# Shaping a minibinder against a thioredoxin domain protein

The starting design is a 63-residue minibinder that lays three β-strands against a thioredoxin domain-containing protein from Prymnesiaceae. The target sequence may represent just one domain of that protein.

Target: MAAVRWDDWSLVSQAIRVPSLGANDGAEIGAPRLVAICFADRWSKPAMSTAIAIEAIRMGRDVEAFAQLFVLEASAEHERCWDFGVVTTPSVIFFWDGQQVCVRRPDWDDATKLVGAYSQQMLLEVIRHCRDCCSQGGELVLSLDF

Starting binder: GKRKYIFGIQDKNGKRYFAELEIDPDKEDVQKAFEKAYLELLKKNGLSPSDVVKTRKTTSAEN

The predicted pose of the binder on its target:
């Protein structure tokens, strides 16, 4: 039975404050520029499965060099769900150097989040793609074809 | 099947209030359940409808 380390907003808010160290000159030295925040639930199979997938990526250290991943329980983080307009779990929000990344998908109105349940492999690929999109130095846009 | 919803309101002073609901959309009128939860939340907190400036809902993906 896979256990999920559930995070809280205090940990997340600390991680996304990296830009407060100015222009990344020692942006919390060794600290990843990409932060991904998954809103999930224990009582929904798809949401819980996504939380487990994120945990597996964390345990495998597959993105440790460039990303920090968090899992927030929506029922324990009502205020964050409100602040970020989380309508459906699971949802993932991305920050690069403390700035929220736009998520561009075909036929989706909400450009602030990746909404839906995805496999561990798909999530891993999205996280890597987000890093690639954001590291180009232009607009912070994660473009997805799904 | 039954799903959990988080229903939230914000009053004119910016204070937020939340309720959790369990609704089976196949067996219940979801809109009416939210209306009932809204009125109960107002009553519990001594609010009138004119005090509310925003509402939001969160639910999980269906199995």
């Amino acid at each position: 039975m896979a256990a999920v380390r559930w995070d809280d907003w205090s940990l997340v808010s600390q991680a996304i404050r990296v830009p407060s160290l100015g222009a990344n000159d020692g942006a919390e030295i060794g600290a990843p520029r990409l932060v991904a925040i998954c809103f999930a639930d224990r009582w929904s199979k798809p949401a819980m499965s996504t939380a487990i997938a994120i945990e597996a990526i964390r345990m495998g250290r597959d993105v440790e060099a460039f990303a920090q991943l968090f899992v927030l329980e929506a029922s324990a983080e009502h205020e964050r769900c409100w602040d970020f307009g989380v309508v459906t779990t699971p949802s993932v929000i991305f920050f690069w150097d403390g700035q929220q990344v736009c998520v561009r998908r075909p036929d989706w109105d909400d450009a602030t989040k990746l909404v839906g349940a995805y496999s561990q492999q798909m999530l891993l690929e999205v996280i890597r793609h987000c890093r690639d999109c954001c590291s180009q130095g232009g607009e912070l846009v994660l473009s997805l074809d799904f | 099947g039954k799903r959990k919803y988080i229903f939230g309101i914000q009053d004119k002073n910016g204070k937020r209030y939340f309720a959790e609901l369990e609704i089976d959309p196949d067996k219940e009128d979801v809109q009416k359940a939210f209306e009932k939860a809204y009125l109960e939340l107002l009553k519990k907190n001594g609010l009138s409808p004119s005090d509310v400036v925003k509402t939001r809902k969160t639910t999980s993906a269906e199995n």

The binder's first two strands cover a target helix bearing H78, E79, W82 and D83. Its third strand pairs with the target's backbone at V87 and T89, and its tail runs past target residues W43 to P46. Nothing here is measured: every structure and every effect on binding is a prediction. Each round mutates the best design so far and is compared with it.

## Round 1: A61P

Binder A61, on the third strand, packs against target P46 and makes backbone hydrogen bonds to S44 and T89. The predicted consequence of A61P is a loss of binding.

The variant has no reliable docked structure. Proline lacks an amide hydrogen and restricts the backbone, so it probably disrupts the strand's hydrogen bonding.

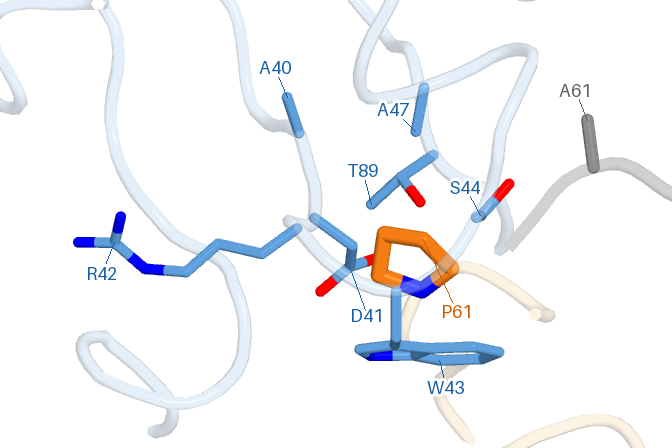
A61P overlaid on the earlier pose near target W43, S44 and T89, with the old side chain gray, the new one orange and target residues blue. Each close-up shows one of several predicted models, with close polar atoms joined by dashes; the discussion ignores those that don't recur across predictions.

## Round 2: R16E

On the second strand, binder R16 forms salt bridges with target E79 and D83 and rests against W82. With R16E, the binder is predicted to bind more weakly than the best design so far.

The model cannot place it with confidence. Reversing the charge puts a carboxylate beside two acidic residues, likely turning attraction into repulsion.

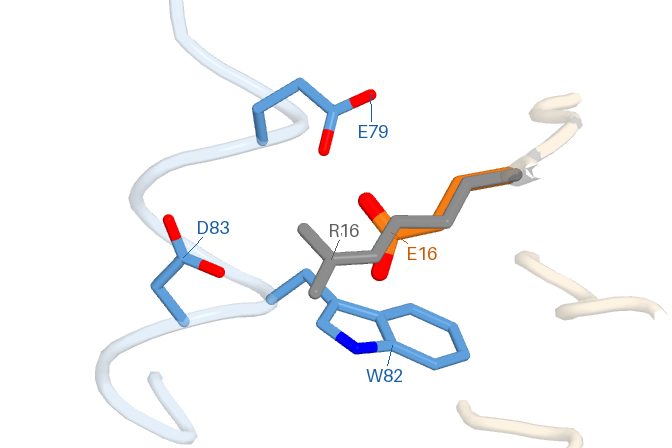
R16E overlaid on the earlier pose, with target E79, W82 and D83.

## Round 3: K57S and T58V

In the binder's third strand, K57 grazes target V86 and V87, while T58 packs against V86 and hydrogen bonds to its backbone. Once K57S and T58V are introduced, binding is expected to decrease.

No dependable pose emerges. Valine resembles threonine in shape but lacks its hydroxyl, so a lost hydrogen bond is plausible, although K57S may also contribute.

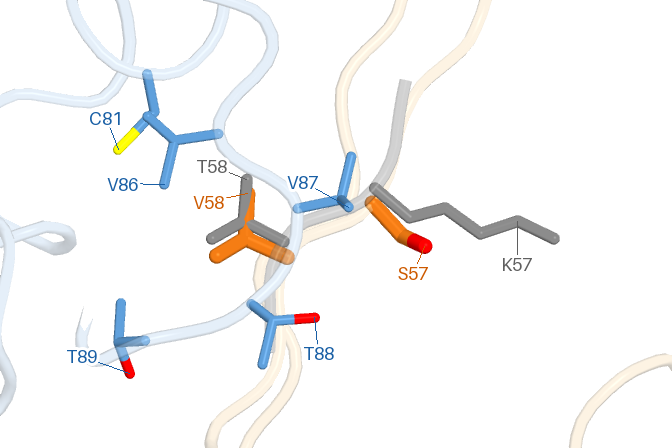
T58V and K57S, with target C81 and V86 to T89.

## Round 4: G8N

Binder G8 lies in the first strand, only just reaching target W82. Where G8N is made, predicted affinity slips.

The binding arrangement becomes uncertain. Glycine may leave room for the large indole ring of W82, a space that asparagine would crowd.

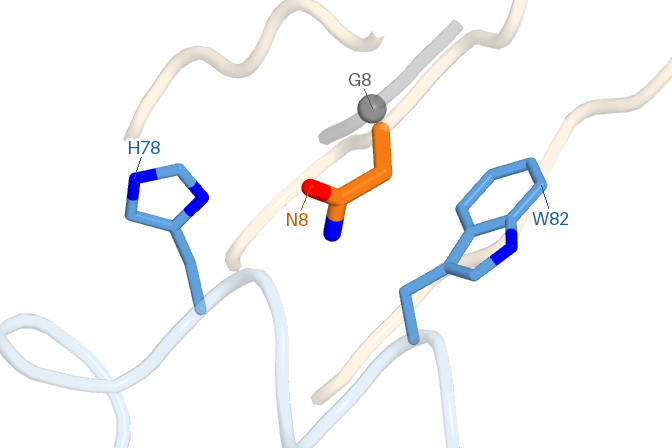
G8N beside target H78 and W82.

## Round 5: R16F and N63M

Binder R16 pairs with target E79 and D83, and the terminal N63 hydrogen bonds to the backbone of target K45. With R16F and N63M, modelled binding goes down.

The complex has no well-defined pose. Phenylalanine cannot form salt bridges, which fits a need for positive charge at position 16, but its effect cannot be separated from that of N63M.

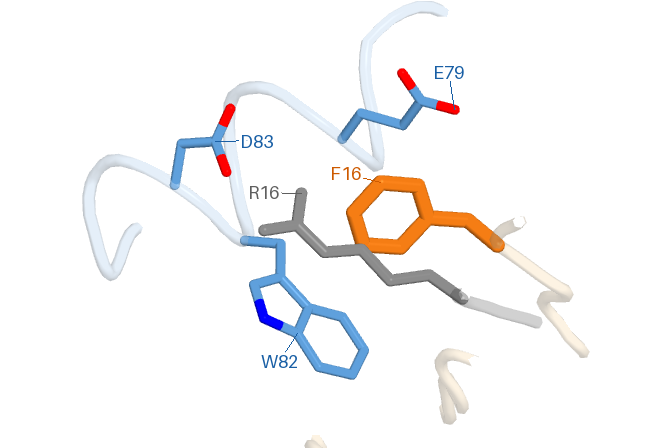
R16F with target E79, W82 and D83.

## Round 6: R56K

Binder R56, on the third strand, lies against target W82 and hydrogen bonds to its backbone. R56K brings a predicted gain in binding and is carried forward.

Lysine keeps both interactions, and binder E22 now packs against target W43. The shorter side chain may reach the backbone carbonyl with less adjustment, though the local contacts do not explain the gain.

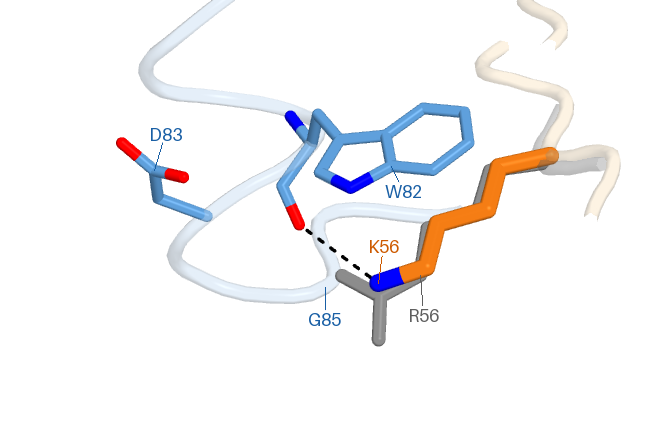
R56K with target W82, D83 and G85.

## Round 7: K4Y and E20T

Binder K4, on the first strand, rests on target W43, while E20, on the second, packs against and hydrogen bonds to target H78. The binder carrying K4Y and E20T is predicted to bind far more weakly.

It cannot be docked with confidence. Tyrosine may be too bulky beside W43, or threonine too short to reach H78; the pair does not distinguish these possibilities.

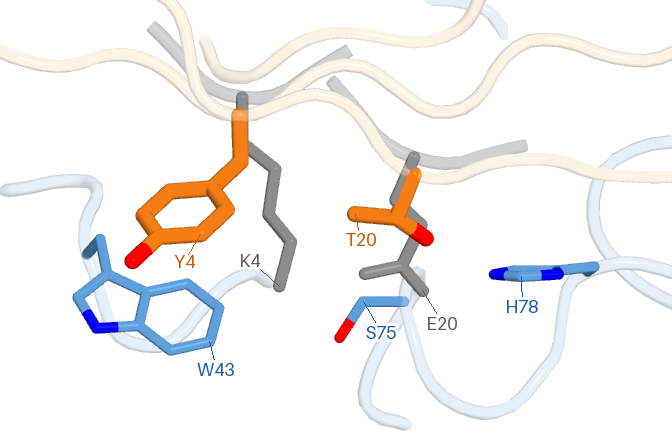
K4Y and E20T with target W43, S75 and H78.

## Round 8: E22I and E62Q

Binder E22, on the second strand, packs against target W43, and E62 in the tail brushes target P46. With E22I and E62Q included, binding is expected to increase, and both mutations are kept.

I22 packs against W43, which Q62 now touches lightly. Binder K2 also settles against W43, and binder K4 gains a salt bridge to target D41. Packing is lost between binder I6, E20 and A61 and target A74, H78 and P46, respectively. Isoleucine plausibly suits an indole better than glutamate does, but either mutation could be responsible.

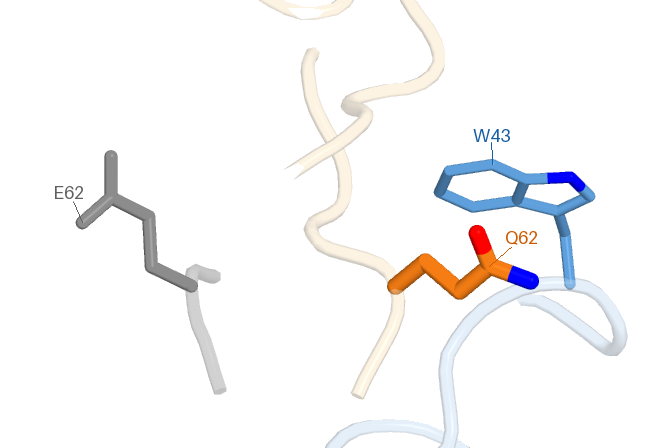
E62Q near target W43, with the old binder overlaid on the new pose.

## Round 9: G8A and S60V

Binder G8 barely reaches target W82, and S60, on the third strand, makes only glancing contact with target T89. Where G8A and S60V are made, computed affinity falls sharply.

No trustworthy pose results. Both mutations add bulk, so crowding is possible at either site. Valine also removes a hydroxyl near the target's polar loop residues.

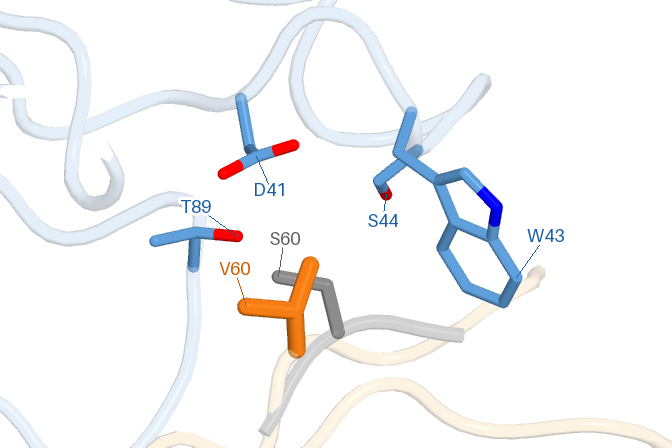
S60V among target D41, W43, S44 and T89.

## Round 10: K54F and N63E

Binder K54, on the third strand, packs against target W82, while N63 now just skims target K45 and P46. With K54F and N63E, predicted binding goes down steeply.

F54 still packs against W82, and E63 lies against target W43. These contacts do not account for the loss, but they show that an aromatic partner for W82 is no guarantee of a better design.

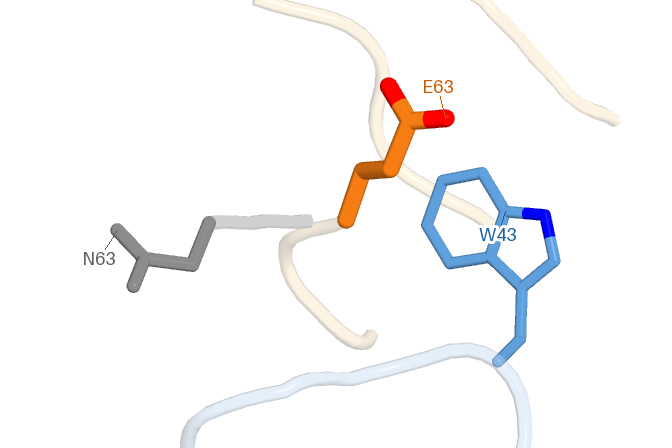
N63E near target W43, with the old binder overlaid on the new pose.

## Round 11: F18M

Binder F18, on the second strand, packs against target H78, E79 and W82. The predicted consequence of F18M is a large loss of binding.

The model finds no convincing pose. Methionine is hydrophobic too, so the likely requirement is a flat, rigid ring that fits among these helix residues.

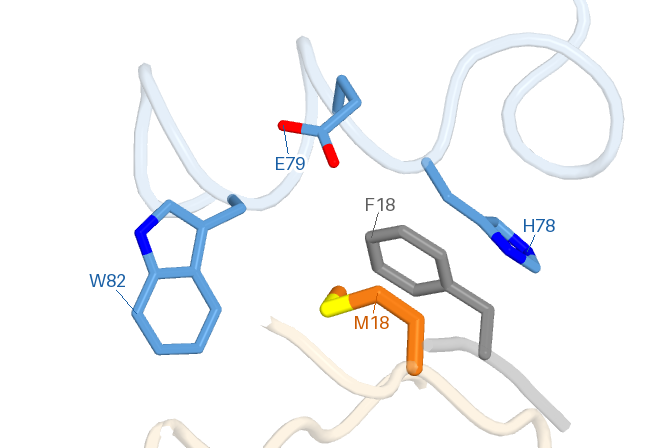
F18M with target H78, E79 and W82.

## Round 12: K56R

Binder K56 packs against target W82 and hydrogen bonds to its backbone. With K56R restoring the original residue, the binder is predicted to bind far more weakly.

Arginine keeps both contacts, but the salt bridge from binder K4 to target D41 disappears. The packing of binder I6, E20 and A61 lost in round 8 returns. Arginine may seat the binder slightly differently; whatever the cause, lysine is preferred in both backgrounds.

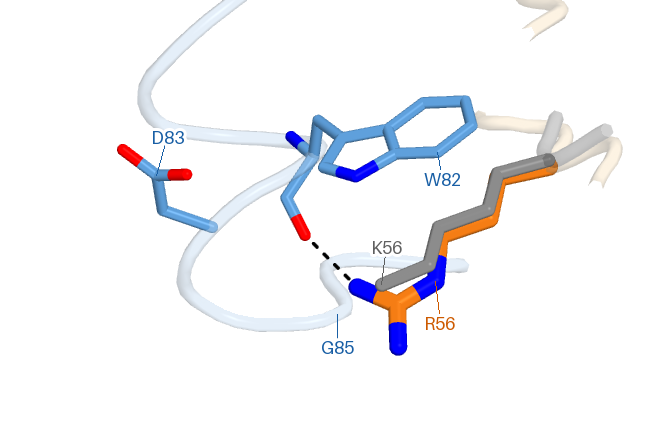
K56R with target W82, D83 and G85.

## Round 13: R3F and G8H

In the binder's first strand, R3 grazes target W43 and G8 grazes target W82. Once R3F and G8H are introduced, binding is expected to decrease greatly.

The pose is again uncertain. Every variant with a side chain at position 8 fares worse, consistent with a lack of space, although only G8N tests that position alone.

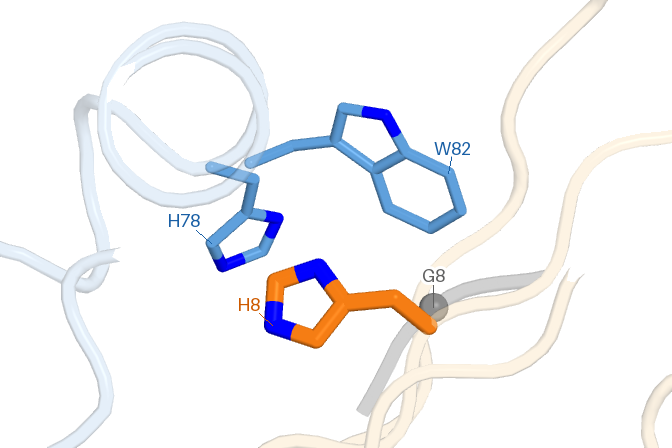
G8H overlaid on the earlier pose, with target H78 and W82.

## Round 14: I22T

Binder I22 packs against target W43. Where I22T is made, predicted affinity slips.

T22 makes no steady contact with the target. Binder K2 leaves W43, and K4 loses its salt bridge to target D41 and a hydrogen bond to S75. Binder I6 regains target A74, and A61 pairs with the backbone of target T89. Threonine is branched like isoleucine but smaller and polar, and probably supports the W43 patch less well.

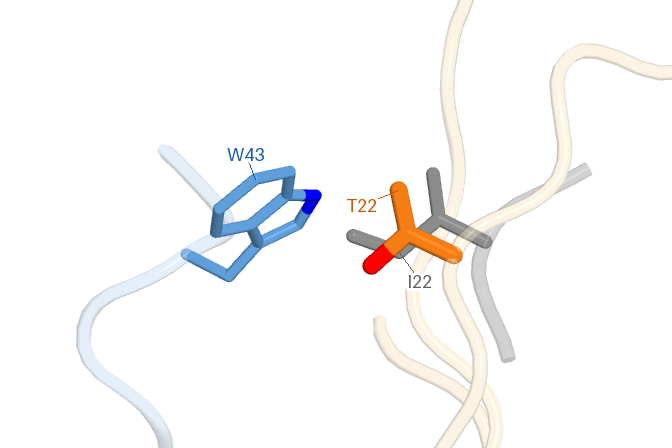
I22T beside target W43.

## Round 15: K56F

Binder K56 both lies against target W82 and donates a hydrogen bond to its backbone. With K56F, modelled binding goes down sharply.

F56 packs against target C81, W82 and V87, but the hydrogen bond is gone. Broader packing apparently cannot replace it. Since arginine makes this bond and still trails lysine, shape probably matters as well.

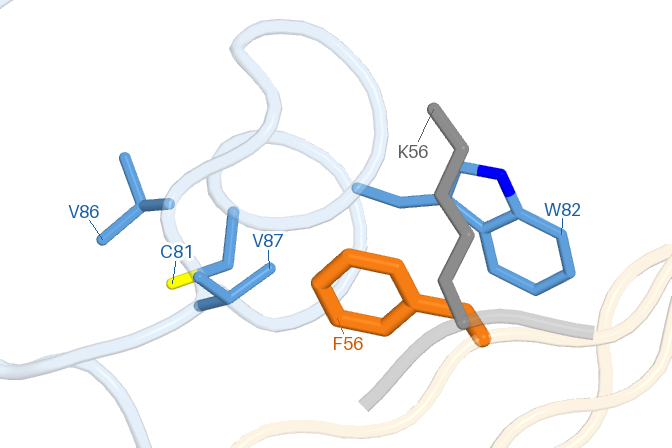
K56F with target C81, W82, V86 and V87.

## Round 16: R3D

Binder R3, near the start of the first strand, makes only faint contact with target W43. R3D brings a large predicted gain in binding and is carried forward.

D3 hardly touches W43 either, but other binder residues engage more closely. K2 gains a backbone hydrogen bond to W43, K4 packs against target D41, and I6 against target A74. The benefit seems indirect: an acid between two lysines may ease repulsion within the binder and help position this segment.

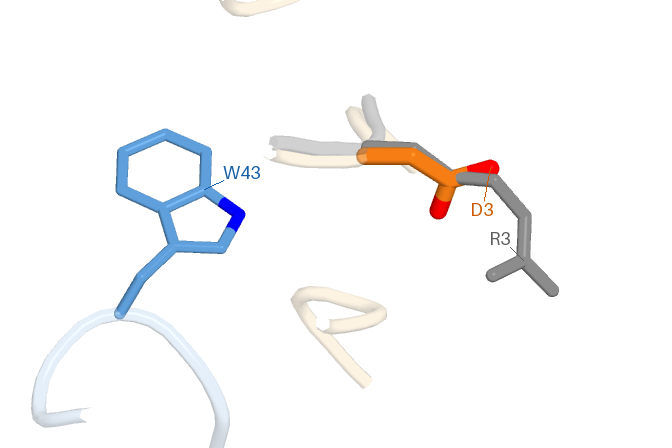
R3D near target W43.

## Round 17: I6F

Binder I6, on the first strand, packs against target A74 and H78. With I6F, the binder is predicted to bind more weakly than the best design so far.

F6 keeps those partners and also reaches target D41 and S75. However, binder K4 stops packing against D41, and binder E20 loses a hydrogen bond to S75. The larger ring seems to gain its contacts at its neighbors' expense.

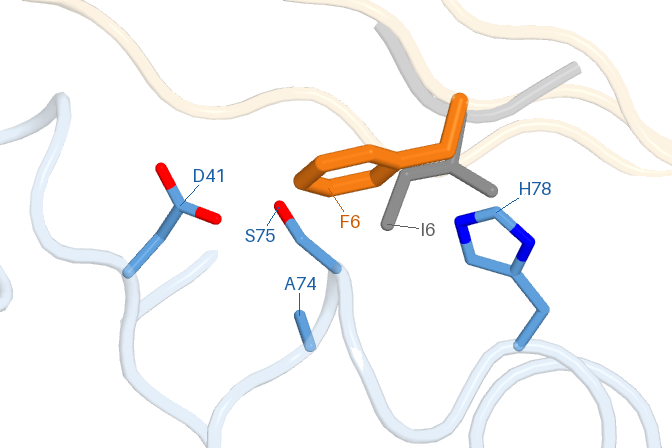
I6F among target D41, A74, S75 and H78.

## Round 18: I22L

Binder I22 sits against target W43, as does binder K2. Once I22L is introduced, binding is expected to decrease greatly.

L22 still packs against W43, but K2 no longer does. Leucine matches isoleucine in size, so shape is the likely difference. Together with I22T, this suggests that the site favors a side chain that is both hydrophobic and β-branched, a form that also suits strands.

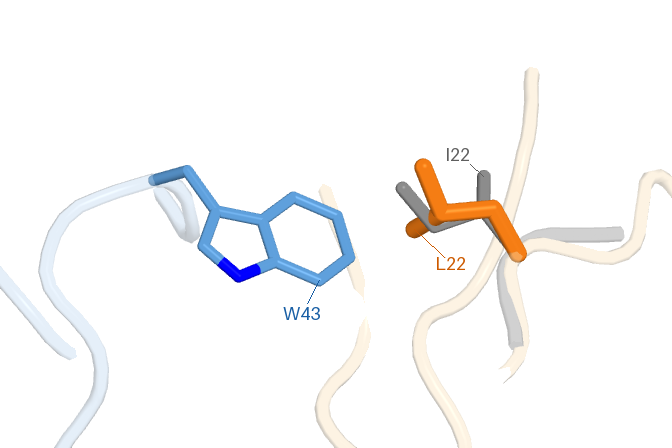
I22L beside target W43.

## Round 19: E20D and K54M

Binder E20 packs against and hydrogen bonds to both S75 and H78 of the target, while binder K54 rests on target W82. Where E20D and K54M are made, predicted affinity drops steeply.

D20 retains only the hydrogen bond to H78, and M54 still packs against W82. Binder T58 gains packing with target V87, but binder K2 loses its hold on target W43. Aspartate may be too short to span S75 and H78, though the lost charge at position 54 could also matter.

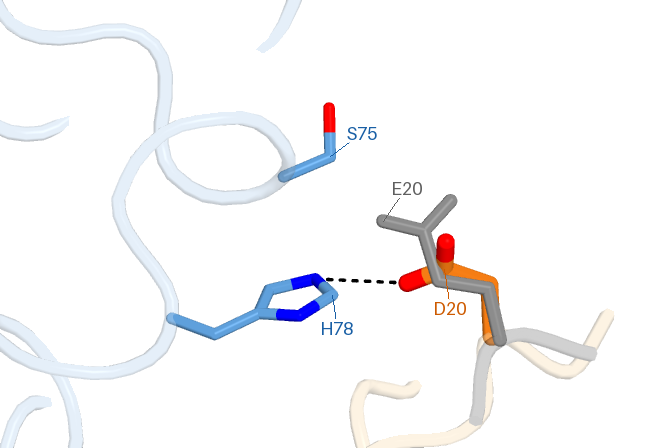
E20D with target S75 and H78.

## The resulting design

The best design overall comes from round 16 and carries R3D, E22I, R56K and E62Q. It is predicted to bind far better than the starting design, with a confidently modelled interface.

Final binder: GKDKYIFGIQDKNGKRYFAELIIDPDKEDVQKAFEKAYLELLKKNGLSPSDVVKTKKTTSAQN

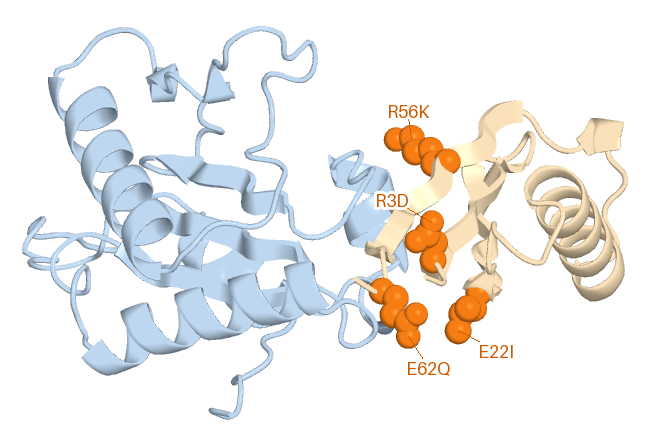
The final complex, with the target pale blue, the binder pale orange and the side chains that differ from the start as orange spheres.

## What this target wants from a binder

Around target W82, the predictions favor an aromatic ring at binder position 18, glycine at 8, and lysine at 56 to bond with the backbone. Binder Q10 and K54 complete this patch. Position 16 is best kept positive, facing target E79 and D83. Further along the helix, isoleucine is favored at binder position 6 beside target A74 and H78. Glutamate at 20 reaches both S75 and H78, though it was only replaced alongside other mutations.

Around target W43, the predictions favor isoleucine at binder position 22 and aspartate at 3, with binder K2 against the indole and K4 forming a salt bridge to target D41. Binder Q62 also packs against W43 in the final model. The third strand should remain free to hydrogen bond, from binder T58 through A61, with target V86, V87, T89 and S44.

The predictions disfavor proline at binder position 61, an acid at 16, added bulk at 6 or 8, and a ring at 56. Even conservative swaps such as K56R and I22L carry large predicted costs, so each side chain is best judged by its shape and by the neighboring contacts it preserves.